Engineer: The target is a four-helix bundle protein from Gemmatimonadota: MHPFRKLAVWEKAHELTVRVHRATEGTAMHRSPGLSSQLRRSVAAIPTNIAEGTGHSSQAQFNRFLEISLASASEADYQLLLAKDLELISAKEYAQLEARLSEVRAMLLGLRKRVLERADAAKRSARKSQKT

The starting binder is a 123-residue nanobody: QVQLQESGGGLVQPGGSLRLSCAASGDFLSVHVVGWYRQAPGHQRELVAVKSTNGFILYTESVKGRFTISRDNARKMVYLQMNSLKPEDTAVYYCNAILYDIGLDTWRRIDYWGQGTQVTVSS

How does it sit?

Analyst: The structures are modeled, so every binding effect is a prediction, not a measurement. Numbering is sequential along each chain, with no antibody scheme.

Binder V33, V50, I98 and Y100 surround target Y78. In CDR2, N54 hydrogen-bonds to target Q38, while F56 and L58 meet target L35. In CDR3, Y100, W107 and R109 engage target D77, and the loop's tip reaches target R112 and K113.

Engineer: Is the S52T variant worse at binding than the starting design?

Analyst: No, it is predicted to be about equivalent. Binder S52, in CDR2, has no stable contact, and threonine only grazes target Y78, so its extra methyl apparently adds little. The starting design remains the current lead.

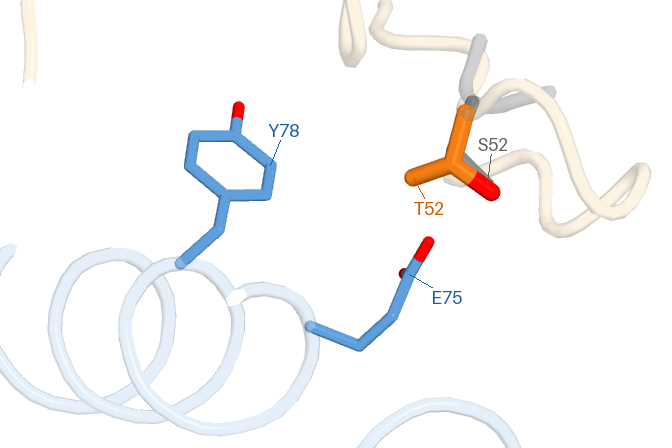
S52T is shown near target E75 and Y78, with the old side chain gray, the new one orange and target residues blue. These views use one predicted model apiece and draw its polar contacts as dashes; the discussion ignores those that don't recur across predictions.

Engineer: Is D111T a gain-of-affinity mutation?

Analyst: Yes, predicted affinity improves, and D111T is kept. Neither side chain at this CDR3 position steadily touches the target, but binder L47 now meets target L86, and binder R109 meets target L81. Removing the charge may help indirectly, by letting the loop settle differently.

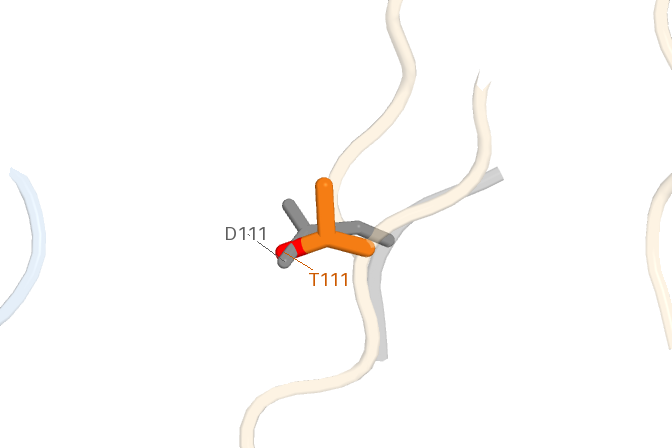
D111T is shown with no target residue close enough to draw.

Engineer: Does G103L/D105S reduce the binder's hold?

Analyst: Yes, the predicted hold is greatly reduced, so both are dropped. At the CDR3 tip, position 103 loses its backbone hydrogen bond to target R112. Position 105 trades a salt bridge with target K113 for a faint touch on L109. Binder S52 gains a bond to target E75, but binder N54, L58 and Y100 lose contacts. Glycine may permit a turn that leucine resists, though this round cannot separate the mutations.

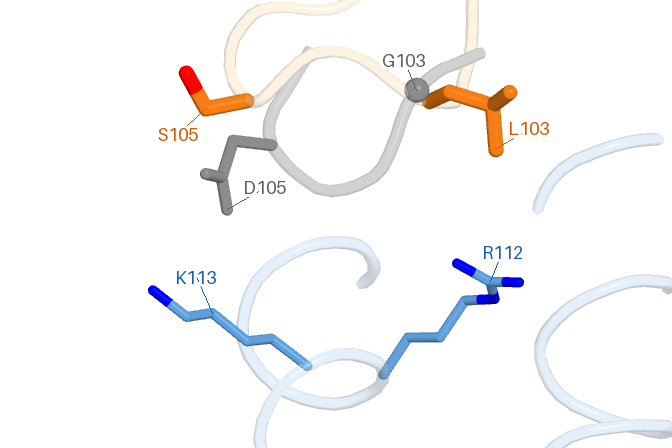
G103L/D105S is shown with target R112 and K113.

Engineer: If the binder carried I98V/D105T, would binding get stronger?

Analyst: Yes, it is expected to strengthen, and both join the current lead. In CDR3, the smaller V98 still rests against target Y78, while T105 lies against target K113 without the salt bridge. That charge pair appears dispensable, but the contacts don't explain the gain or assign it to either mutation.

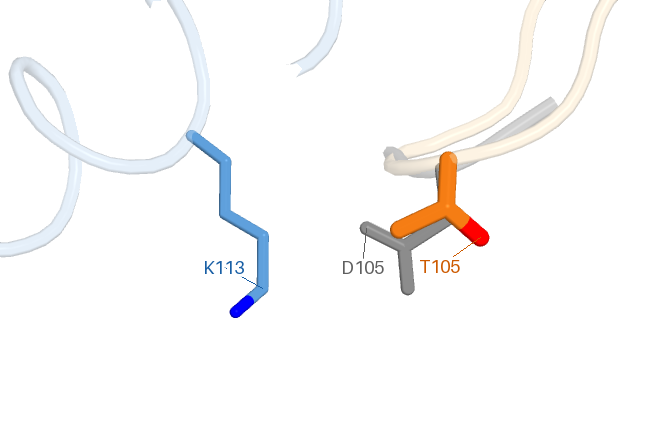
D105T is shown with target K113.

Engineer: Is the Y100W/T105S variant worse than the current lead?

Analyst: Yes, it is predicted to be worse and is set aside. Tryptophan keeps the hydrogen bond to target D77 but lacks tyrosine's bonds to the backbone of target S74 and Y78. Binder V98 also leaves target Y78, and binder S105 loses threonine's contact with target K113. The larger ring may fit poorly, although either mutation could contribute.

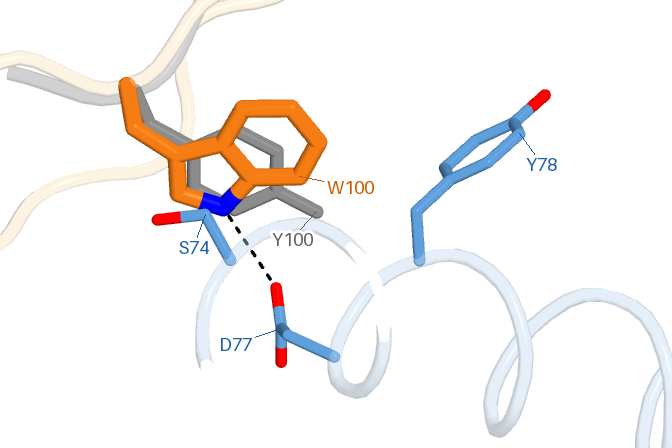
Y100W is shown with target S74, D77 and Y78.

Engineer: Does L58R/T106K bring a gain in affinity?

Analyst: No, predicted affinity falls sharply, and neither is kept. In the current lead, CDR2's L58 lightly touches target S32, L35, L82 and L86, and CDR3's T106 brushes target L109. Long, charged side chains may suit these leucine-rich surroundings badly, but the variant cannot be placed reliably, so its contacts are unknown.

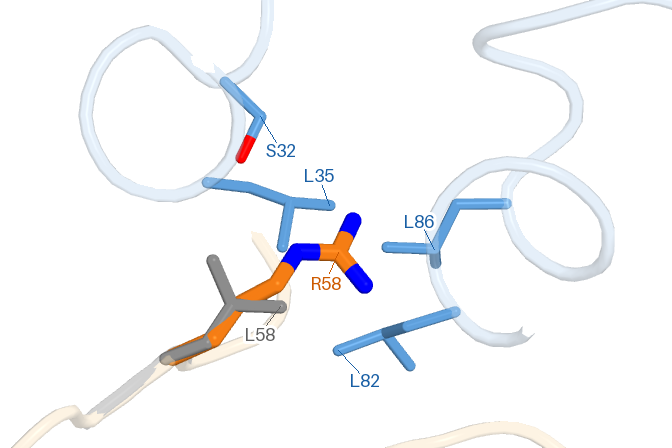
L58R is laid onto the earlier design's pose, beside target S32, L35, L82 and L86.

Engineer: Does N54K/W107D loosen the hold?

Analyst: No, the modeled hold is about the same, so the current lead stands. Binder K54 rests against target E75, giving up asparagine's hydrogen bonds to Q38 and E75. Binder D107 forms a salt bridge with target R105 but loses tryptophan's contacts with S74 and D77. Binder S52 and F56 also gain contacts, so gains and losses plausibly cancel.

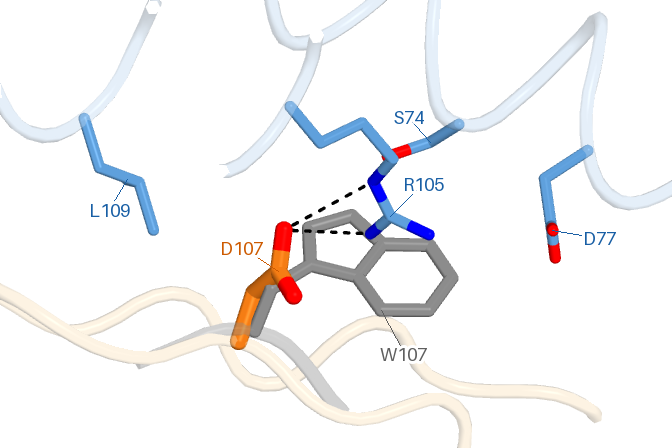
W107D is shown with target S74, D77, R105 and L109.

Engineer: Would T105Y make binding stronger?

Analyst: No, it is predicted to weaken, so threonine stays. Both side chains lie against target K113, leaving the loss unexplained by contacts. A bulky ring may be harder to accommodate at the loop's tip.

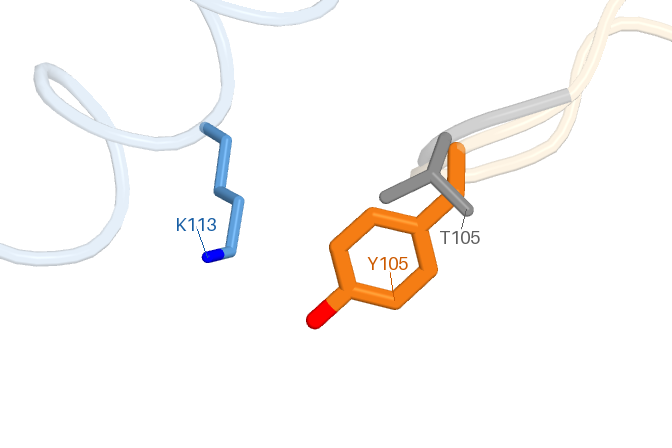
T105Y is shown with target K113.

Engineer: Is the Y100V variant a worse binder?

Analyst: Yes, computed binding is worse, and tyrosine stays. Valine touches only target S74, losing the packing against D77 and Y78 and all of tyrosine's hydrogen bonds. Together with the tryptophan round, this suggests the site favors tyrosine's particular reach and polar tip.

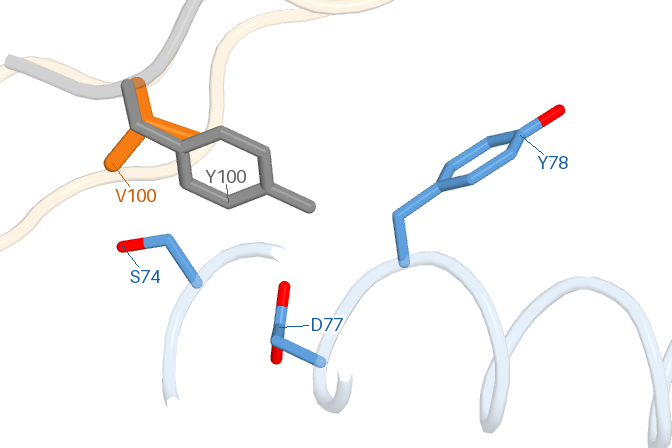
Y100V is shown with target S74, D77 and Y78.

Engineer: Is T53N/N54Q a gain-of-affinity pair?

Analyst: Yes, predicted affinity improves, and both CDR2 mutations are carried forward. Position 53 has no lasting contact before or after. Q54 exchanges asparagine's bonds to target Q38 and E75 for one to the backbone of target A71, and nestles against A71 and E75. In CDR1, H32 now contacts target S74 and bonds to E75, although binder W107 loses its bond to S74. Glutamine's extra length may help, but neither mutation is tested alone.

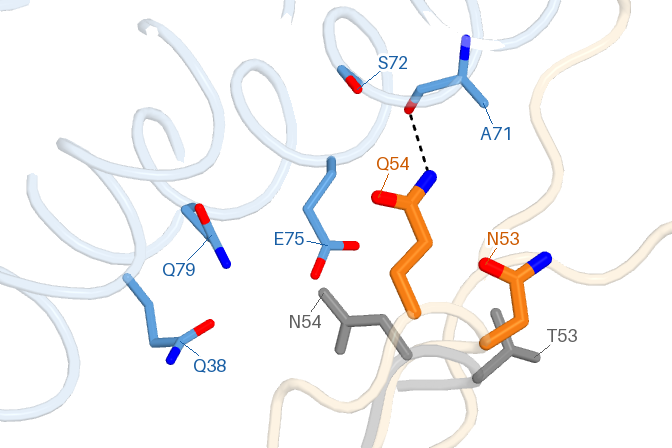
T53N/N54Q is shown with target Q38, A71, S72, E75 and Q79.

Engineer: Does Q54Y/W107R reduce the hold?

Analyst: Yes, the predicted hold is far weaker, and the pair is discarded. The binder sits differently, with Y54 against target E75 and Y78 and the bond to A71 gone. Binder R107 forms salt bridges with target D77 and E98, but puts its positive charge near target R105, where tryptophan rests in the current lead. Repulsion, the lost bond or both may outweigh the new bridges.

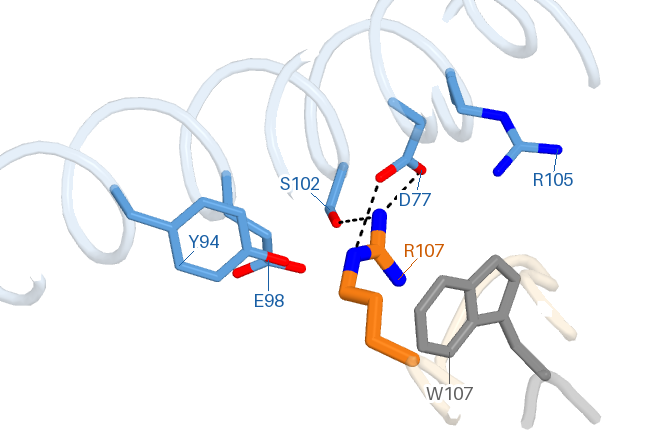
W107R is shown near target D77, E98, S102 and R105, with the old binder laid onto the new pose.

Engineer: If the binder carried I102S, would it bind more strongly?

Analyst: No, it is expected to bind more weakly, so isoleucine stays. Binder I102 only skims target S74, L109 and R112, and serine skims just L109. Yet binder G103 loses its bond to target R112, and binder L104 leaves target K113. Isoleucine probably supports the shape of the CDR3 tip.

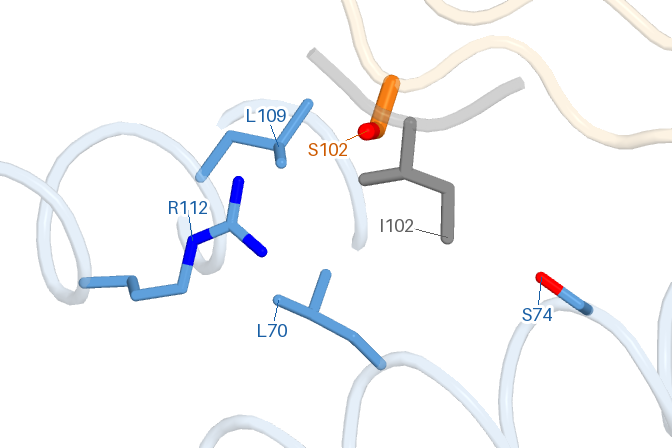
I102S is shown with target L70, S74, L109 and R112.

Engineer: Is the S52L/T105N variant worse at binding?

Analyst: Yes, it is modeled as worse and is not kept. In the current lead, binder S52 hydrogen-bonds to target E75. Leucine's side chain cannot, and leans on target Y78 and Q79 instead. Binder F56 and L58 gain packing, but binder H32 and Q54 lose their hydrogen bonds. Position 105 keeps its faint contacts, so the disrupted polar network is the likelier cause, though unproven.

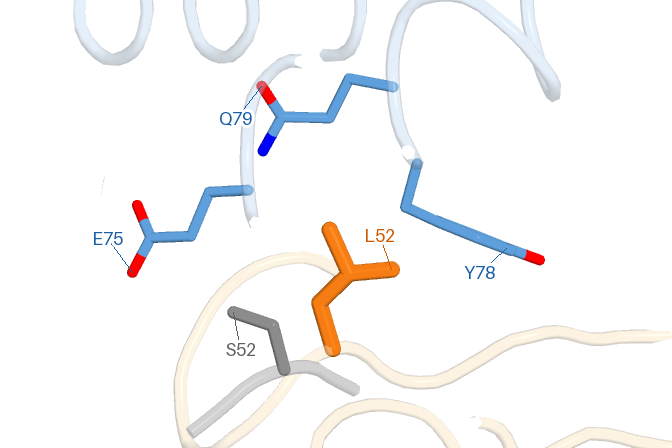
S52L is shown with target E75, Y78 and Q79.

Engineer: Does H32N/S52Y raise affinity?

Analyst: No, predicted affinity drops steeply, and the current lead stands. Both replaced residues hydrogen-bond to target E75. Asparagine might fall short and tyrosine might crowd the site, but without a dependable pose for the variant, that is conjecture.

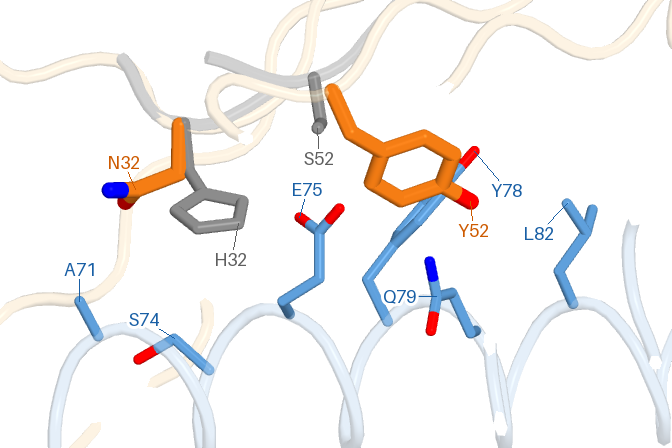
H32N/S52Y is laid onto the earlier design's pose, near target S74, E75, Y78 and Q79.

Engineer: Does H32Y/I102D weaken the hold?

Analyst: Yes, the computed hold is much weaker, so neither is adopted. Binder Y32 still touches target E75 but loses histidine's hydrogen bond and its contact with S74. Binder Q54 loses its bond to target A71 and contact with E75, and binder F56 leaves target Y78. Binder D102 only grazes target L109 and R112. Disturbing the E75 network and replacing isoleucine could both contribute.

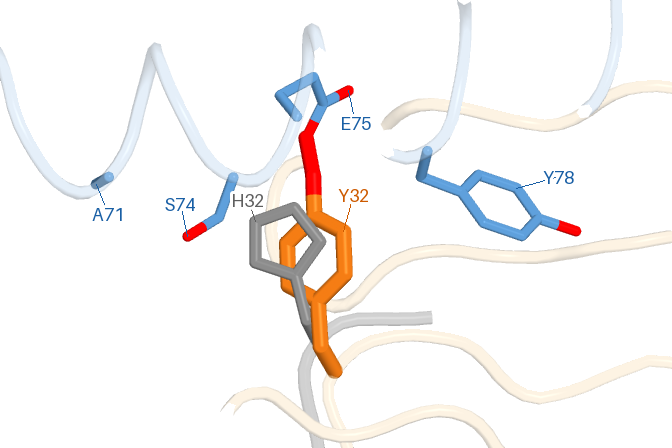
H32Y is shown with target A71, S74, E75 and Y78.

Engineer: Would binding strengthen with Y100M/R109Y?

Analyst: No, it is predicted to weaken greatly, and both are rejected. Binder M100, like valine, contacts only target S74. Binder Y109 hydrogen-bonds to target D77 and the Y78 backbone, but gives up arginine's salt bridge with D77. The binder shifts, gaining contacts through I57, L58 and I102 while losing packing through H32 and V50. The new tyrosine apparently cannot replace what the original pair provides.

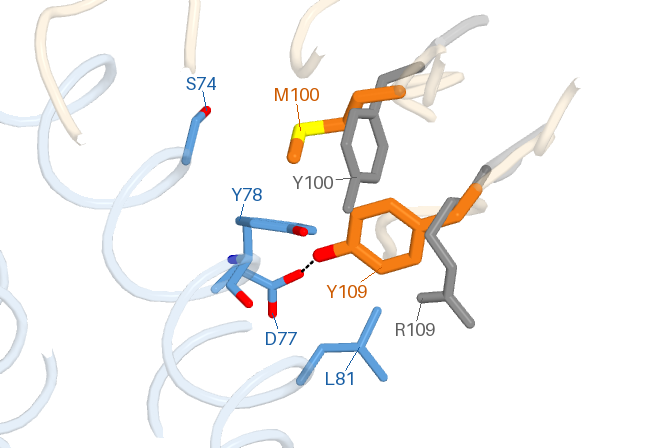
Y100M/R109Y is shown near target S74, D77, Y78 and L81, with the old binder laid onto the new pose.

Engineer: Which design is best overall?

Analyst: The one carrying T53N/N54Q/I98V/D105T/D111T has a confidently modeled interface and is predicted to bind far better than the start: QVQLQESGGGLVQPGGSLRLSCAASGDFLSVHVVGWYRQAPGHQRELVAVKSNQGFILYTESVKGRFTISRDNARKMVYLQMNSLKPEDTAVYYCNAVLYDIGLTTWRRITYWGQGTQVTVSS

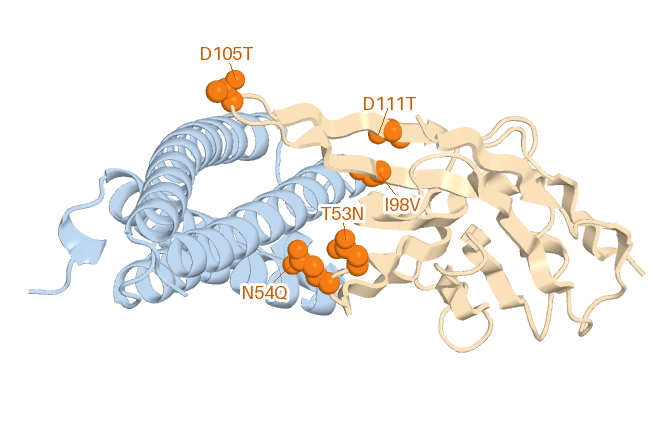
The whole final complex shows the target in pale blue and the binder in pale orange, with side chains that differ from the start as orange spheres.

Engineer: What does this target want from a binder?

Analyst: The predictions favor a close fit along target S74, E75, D77 and Y78. Binder Y100 supplies a ring and hydrogen bonds, and binder R109 supplies a positive charge for target D77. Polar binder residues H32, S52 and Q54 surround target E75, while hydrophobic V33, V50, F56 and V98 on the binder cover target Y78.

In CDR3, they favor I102, G103, L104 and a compact threonine at 105, with threonine over aspartate at 111. Tryptophan suits position 107, though aspartate is tolerated alongside K54.

They disfavor replacing binder Y100 or I102, or putting tyrosine at 105. With less certainty, because those mutations come in pairs, they also argue against bulky replacements at binder positions 32, 52, 54 and 103, and against positive charge facing the target's leucine patch or R105.